# Shaping a minibinder against eIF5A

The target is eukaryotic translation initiation factor 5A (eIF5A) from Symbiodiniaceae.

Target sequence: MQRNLDNEMDFERTDAGASQTYQQQAGTIKKGSYVMLKGHPCKIMEVTTFSPGKHGHAKAHMVGLDIFTGKKYEETSQTSHNMDVPVVTKTEYPLMNLNADTGAVSLLRDNGELKIDLNLPAAPAGKPTEDDAKLQADILRAFAKDLLITLNVIAACGMEKVISFSATD

Starting binder sequence: EEEEIFKEGYDELEDLFEKRISRYIKNDNEDLLVDGLEDLREFYRRNGRDNPKIRRVIKVFLYVLMKRYPNNDEIREKAEEFLEEL

Predicted complex (target, then binder):
Amino acid sequence: MQRNLDNEMDFERTDAGASQTYQQQAGTIKKGSYVMLKGHPCKIMEVTTFSPGKHGHAKAHMVGLDIFTGKKYEETSQTSHNMDVPVVTKTEYPLMNLNADTGAVSLLRDNGELKIDLNLPAAPAGKPTEDDAKLQADILRAFAKDLLITLNVIAACGMEKVISFSATD
Amino acid sequence: EEEEIFKEGYDELEDLFEKRISRYIKNDNEDLLVDGLEDLREFYRRNGRDNPKIRRVIKVFLYVLMKRYPNNDEIREKAEEFLEEL
């Protein structure tokens, strides 16, 4: 009977409308993981931990690159404080069609629906980088050769980007 | 004067995707997929022989089906027969 009296303790942790991130202590963040830096989903390139002064709380200085734009962001936080960590997914899609003039792709979802909301290169917050332009050219070349193409798409925070591909046959 | 020729060809592509490929995968019924492959083969014969994009889409779909149902010999046999016609 006492179990039901305290089940409301967890309602303080509810994020019924915030499924895009979760929390993790800054001191546990490592190079290669993902963290929201200055409101941007970043892949961490460097973490430096230090203790300012004799009695200061330990701090972590994090440097990351925005996974969609490639821009660098930095943030320092006490190691005991929570940081937002984006839920990052990587999905492979068979490429069903490609419009070479617009870069629009038609991708096959596992449920049989077409995904048609992406273009190559897909940098939702910025202009294509040199790497994005090369990726687009390589995909277009493979498509012109009538190869079987699978696109790798990264998704986080309501944004998506084609980050690589494989081609066979 | 200038027309976007690729827009005129997309009606058959939309029909292929929306009415056929999406339905076949969404149903996830292997017996209906065998029937669906015969319907798709007839669609190809009527609409796809002169359209390289339709041929490509069907080719990719046939490989997706064979990978998705690796233990269904009838699907594989029908898909392989169809690939030979493409």

Every structure and outcome here is a computed prediction, not a measurement.

## The contact faces of helices 1 and 3

In the first trial, mutating binder Phe17 to Thr (helix 1) and Arg56 to Glu (helix 3) sharply lowers predicted binding. The starting design remains the baseline, the best design so far. In it, Phe17 rests on target Met96 and Leu114, while Arg56 lies against target Phe143, forms a salt bridge with Asp146 and hydrogen-bonds to the Leu147 backbone. The variant cannot be placed reliably, but lost hydrophobic bulk and repulsion between two acids are plausible causes.

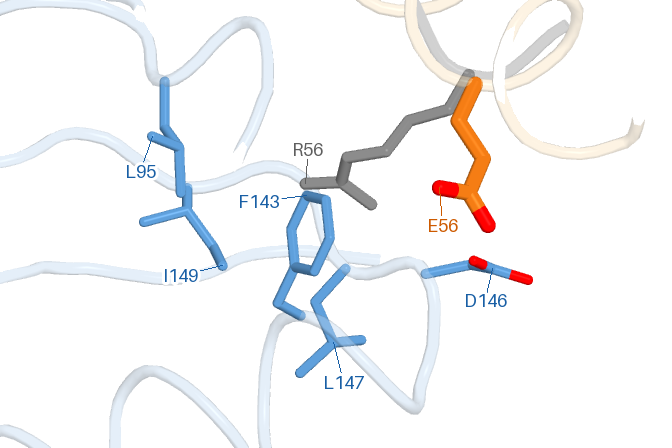
Arg56 to Glu near target Phe143, Asp146 and Leu147, with the old side chain gray, the new one orange and target residues blue. Here and below, any dashes link polar atoms that lie close in one sampled model; a bond that most other predictions lack is treated as absent in the text.

The predicted effect of Tyr10 to Asn (helix 1) with Arg56 to Ala is strongly detrimental. Position 10 gives up only a faint contact with target Asn97, whereas Ala56 merely grazes target Asp146, suggesting that the arginine is the greater loss. Binder Ile25 and Lys59 also lose their packing against target Asn111 and Leu148, respectively.

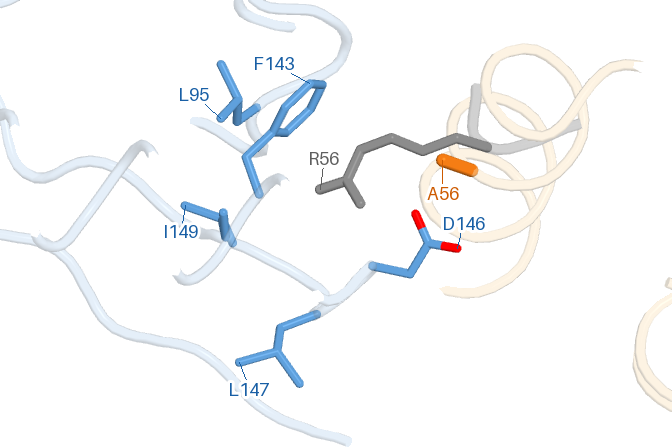
Arg56 to Ala beside target Phe143, Asp146 and Leu147.

The next trial models Glu18 to Arg and Ser22 to Asn, both on helix 1, and they appear to impair binding. The small Ser22 hydrogen-bonds to the backbone of target Gly112, a fit the longer Asn does not reproduce. Position 18 loses its light touch on target Leu114, the binder shifts, and its Lys26 loses a salt bridge to target Glu113.

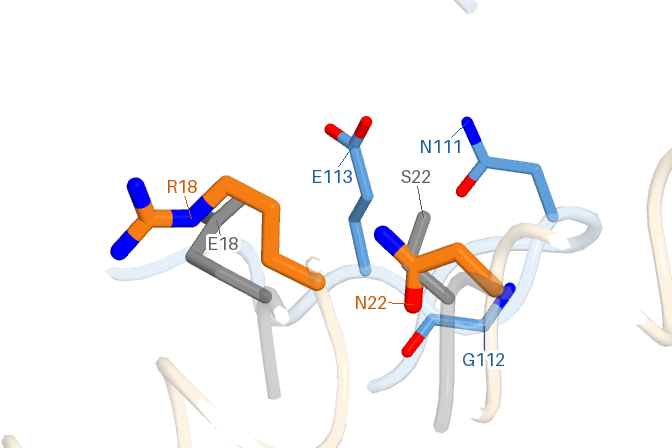
Ser22 to Asn and Glu18 to Arg with target Asn111, Gly112 and Glu113, the old binder overlaid on the new pose.

Relative to the baseline, Phe6 to Tyr (helix 1) with Arg68 to Ala (helix 3) weakens the predicted association. Neither ring at position 6 makes a lasting target contact. Arg68, however, hydrogen-bonds to the backbone of target Asp110, in a loop. Alanine's side chain cannot, which may explain why the binder moves.

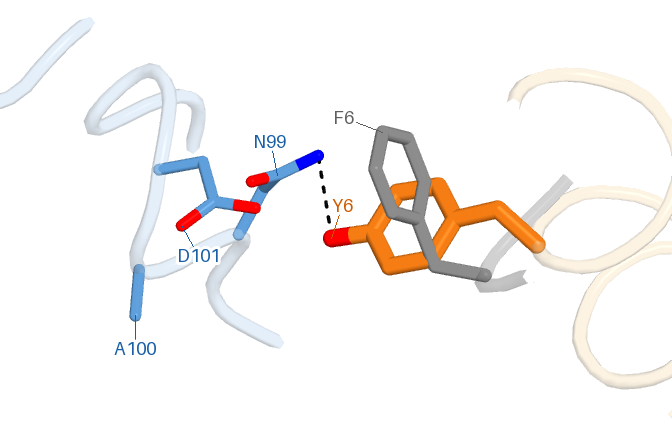
Phe6 to Tyr with target Asn99, Ala100 and Asp101.

The variant with Lys26 to Ser (helix 1) and Val60 to Tyr (helix 3) is predicted to bind far more weakly than the baseline. No dependable complex emerges. Serine removes the charge that pairs with target Glu113, and tyrosine may be too large for the space where Val60 meets target Met96.

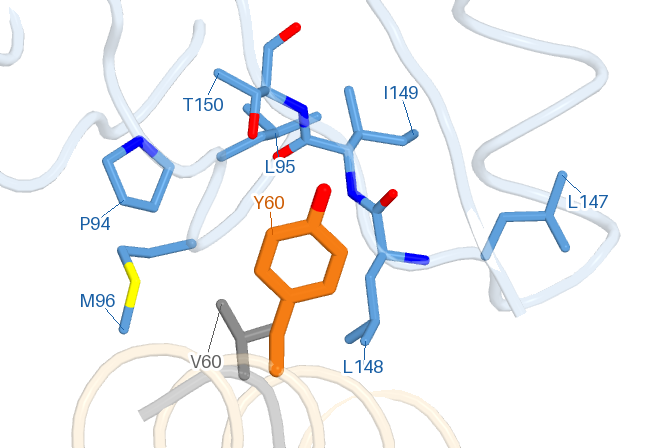
Val60 to Tyr near target Pro94, Met96 and Leu148, the variant overlaid on the earlier pose.

For Arg55 to Tyr and Arg56 to Leu, neighbours on helix 3, the prediction is that binding worsens greatly. Both arginines form salt bridges with target Asp146 in the baseline. The variant's placement is uncertain, but neither replacement offers that acidic loop a positive charge.

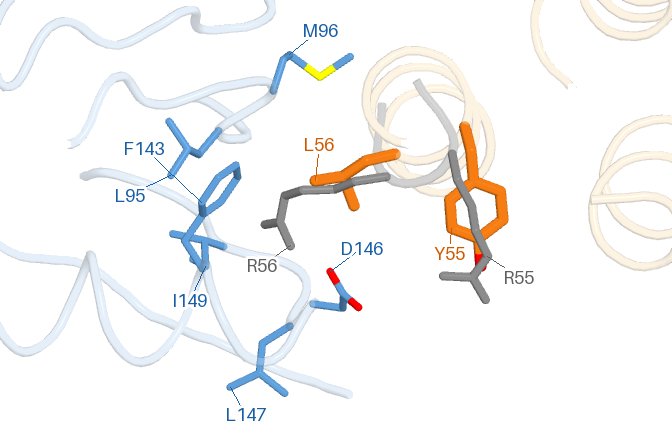
Arg56 to Leu and Arg55 to Tyr near target Phe143, Asp146 and Leu147.

## The target's strands and flanking loops

Here Phe61 to His and Tyr63 to Val, both on helix 3, lower predicted binding. His61 sits more fully against target Met96 than Phe did, but the short Val63 hardly reaches target Leu148, which Tyr covered. The binder shifts, bringing its Ser22 against target Gly112 and taking its Phe17 off target Met96. The lost hydrophobic packing may outweigh the gains.

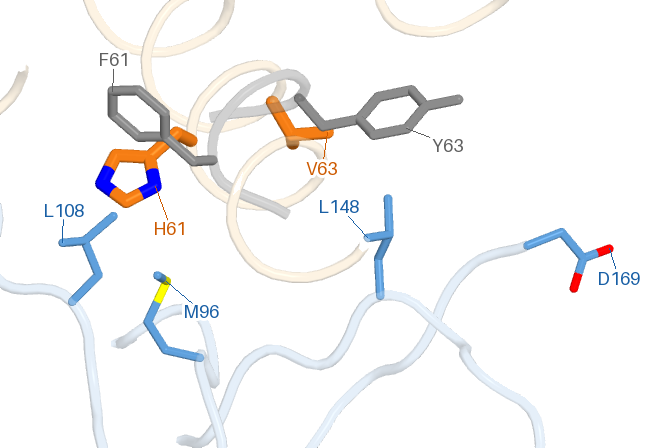
Phe61 to His and Tyr63 to Val with target Met96, Leu108 and Leu148.

The computed effect of Arg56 to Asn with Tyr63 to Phe is severely unfavorable. The variant has no trustworthy bound arrangement. Phe keeps a ring to offer target Leu148, so suspicion falls on Asn56, which may be too short to engage both target Phe143 and Asp146.

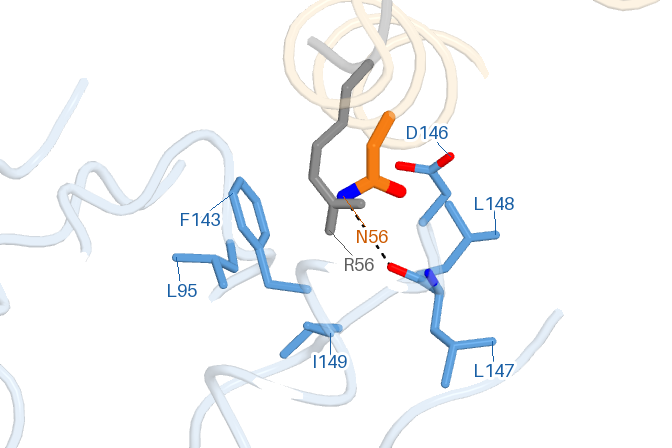
Arg56 to Asn beside target Phe143, Asp146 and Leu148.

Modeled next are Tyr10 to Arg and Val60 to Thr, which appear to impair binding. Position 10 loses its glancing contact with target Asn97, Thr60 still meets target Met96, and binder Ser22 gains packing against target Gly112. These contacts do not readily explain the decline, though a hydroxyl may be poorly suited to methionine's nonpolar surface.

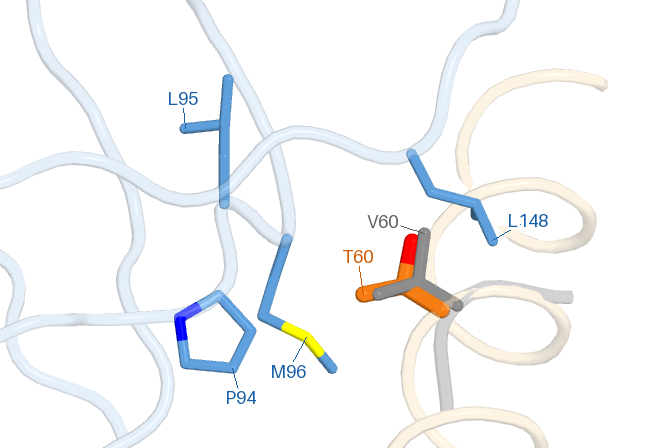
Val60 to Thr near target Pro94, Met96 and Leu148.

Compared with the baseline, Phe17 to Tyr with Arg56 to Met greatly weakens the predicted association. Without a reliable complex, the reasons are conjecture. Tyrosine adds a polar group near target Met96 and Leu114, while methionine keeps much of arginine's length but cannot pair with target Asp146.

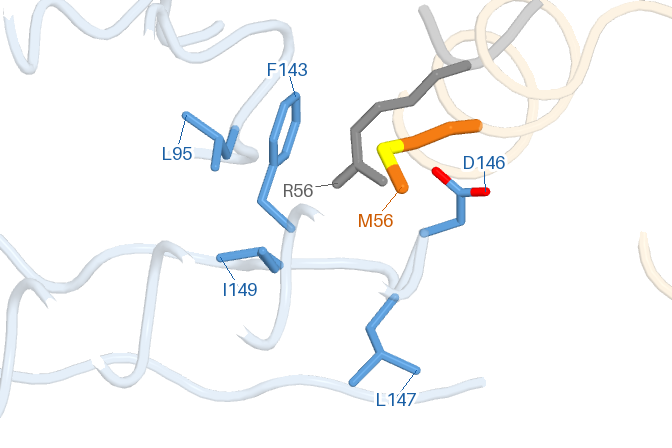
Arg56 to Met beside target Phe143, Asp146 and Leu147.

The helix 1 variant with Ile21 to Leu and Lys26 to Ile is expected to bind more weakly than the baseline. Position 21 loses a marginal contact with target Leu108. Ile26 leans on target Asn111 in place of the salt bridge to Glu113, probably a poor exchange on such a polar patch.

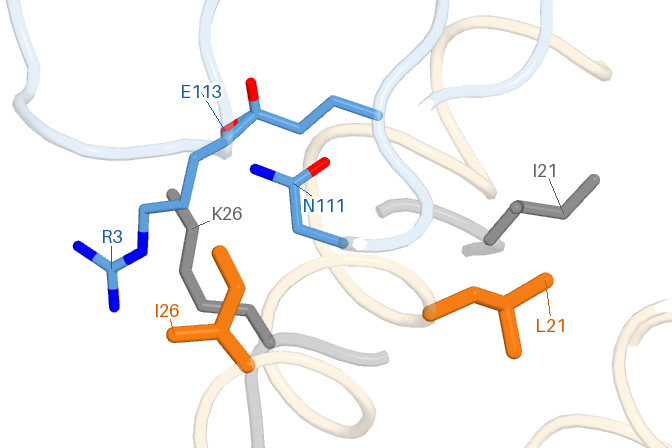
Lys26 to Ile and Ile21 to Leu with target Asn111 and Glu113, the old binder overlaid on the new pose.

For Phe6 to Tyr with Arg56 to His, the prediction is that binding roughly holds. Position 6 still makes no stable contact. His56 lies against target Phe143 and Asp146 and hydrogen-bonds to the latter, so a flat, polar ring apparently covers much of arginine's role. With no clear gain, neither mutation is kept.

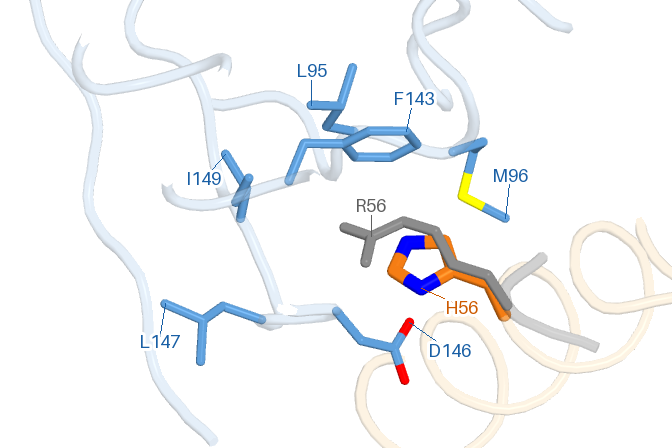
Arg56 to His beside target Phe143, Asp146 and Leu147.

Here Tyr10 to Ala and Lys26 to Tyr keep predicted binding about steady. Tyr26 rests against target Asn111 and hydrogen-bonds to it, which Ile26 could not do, perhaps making up for the lost salt bridge. Binder Ile25 comes off that asparagine, and position 10 no longer brushes target Asn97. The baseline is unchanged.

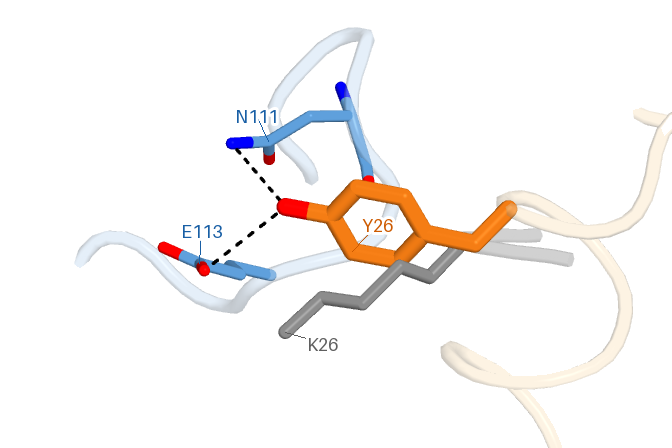
Lys26 to Tyr with target Asn111 and Glu113.

The predicted effect of Tyr10 to Val with Ile25 to Lys, both on helix 1, is highly detrimental. In the baseline, Ile25 nestles against target Leu108, Asn111 and Gly112, but the variant cannot be positioned with confidence. Since the previous trial tolerates losing Tyr10, a charge forced against the target's leucine is the likelier problem.

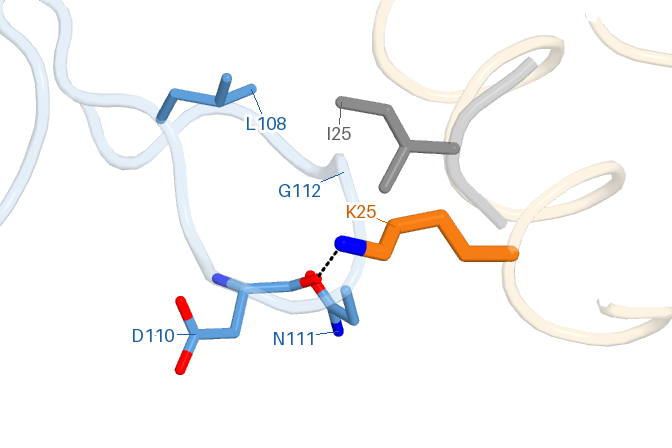
Ile25 to Lys near target Leu108, Asn111 and Gly112.

## Around target Met96, Leu148 and Glu113

This trial models Val60 to Phe with Phe61 to Met, and the pair appears to impair binding severely. Both original residues face target Met96, Val60 closely and Phe61 only lightly. As with Tyr60, no convincing complex forms, hinting that position 60 lacks room for a ring, though neither trial tests it alone.

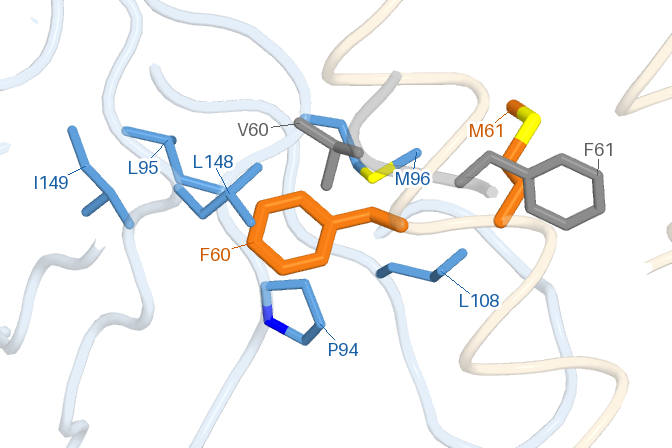
Val60 to Phe and Phe61 to Met near target Pro94, Met96 and Leu108.

Relative to the baseline, Arg56 to His with Tyr63 to His strengthens the predicted association. His56 again meets target Phe143 and hydrogen-bonds to Asp146, while His63 takes over tyrosine's place against target Leu148. Because His56 is about neutral alongside Tyr6, His63 may supply the gain, although its contacts do not show why. Both histidines enter the new baseline.

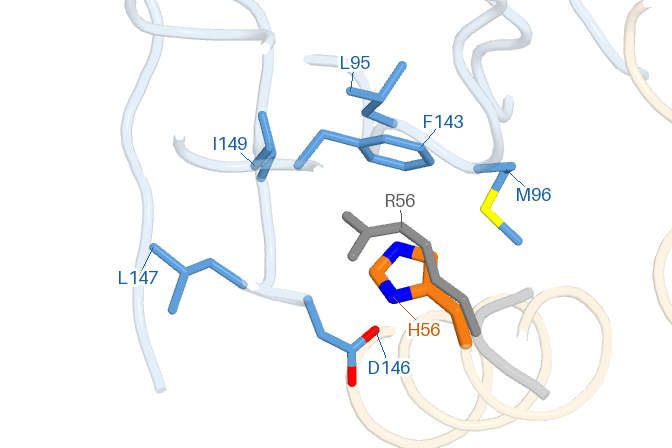
Arg56 to His with target Met96, Phe143 and Asp146.

The variant adding Phe6 to Tyr and Lys26 to Ser is predicted to bind more weakly than this baseline, and is set aside. Tyr6 stays out of contact, while Ser26 trades packing and a salt bridge with target Glu113 for a hydrogen bond to the Asn111 backbone. The binder shifts: its Tyr10 settles on target Asn97, and its Ser22 gains packing but loses the bond to target Gly112. Binder Phe17 and Ile25 leave target Leu114 and Leu108, respectively, hydrophobic losses that may add to the cost.

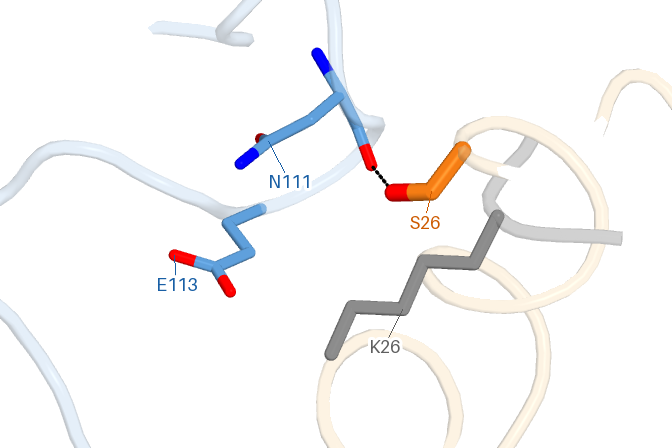
Lys26 to Ser with target Asn111 and Glu113.

For Ile21 to Leu (helix 1) with Val57 to Met (helix 3), the prediction is that binding improves. Both old side chains only skim target Met96, whereas both new ones press against it, plausibly through better nonpolar reach. The binder shifts, so that its Glu14 hydrogen-bonds to target Asn97 and its Glu18 bonds to target Ser106 while lying on Leu114. Binder Phe17 leaves target Met96 and Leu114, and Ile25 leaves target Asn111. Leu21 also appears in an earlier, unfavorable pair, so its value may depend on its partner. Both mutations are kept.

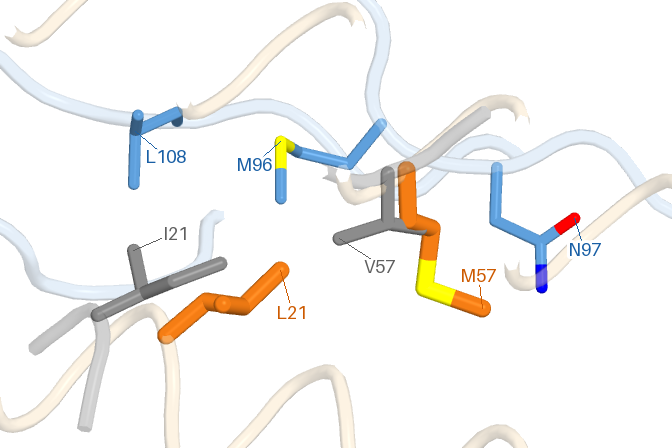
Val57 to Met and Ile21 to Leu with target Met96, Asn97 and Leu108.

## The whole interface

The best design carries Ile21 to Leu, Arg56 to His, Val57 to Met and Tyr63 to His, and is predicted to bind far better than the start.

Final binder sequence: EEEEIFKEGYDELEDLFEKRLSRYIKNDNEDLLVDGLEDLREFYRRNGRDNPKIRHMIKVFLHVLMKRYPNNDEIREKAEEFLEEL

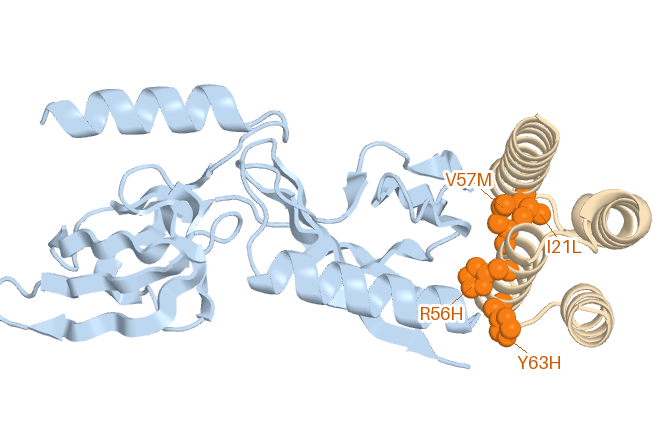
The final complex, with the target pale blue, the binder pale orange and side chains that differ from the start as orange spheres.

The predictions favor a nonpolar center on the target's strands. Binder Leu21, Met57 and a compact Val60 surround target Met96, binder Val64 covers target Pro94 and Leu108, and a ring at position 63, His in the best design, meets target Leu148.

Polar contacts frame this center. At one end, binder position 56 favors His or Arg, which engage both target Phe143 and Asp146, while binder Lys59 also pairs with that aspartate. At the other, binder Ser22 and Arg68 bond to the target backbone at Gly112 and Asp110, Ile25 supplies packing, and position 26 accepts a long side chain with a polar tip, Lys or Tyr.

Because all mutations come in pairs, the cautions are inferences. The predictions disfavor Glu, Ala, Leu, Asn or Met at binder position 56, rings or a hydroxyl at 60, Ser or Ile at 26, and Lys at 25.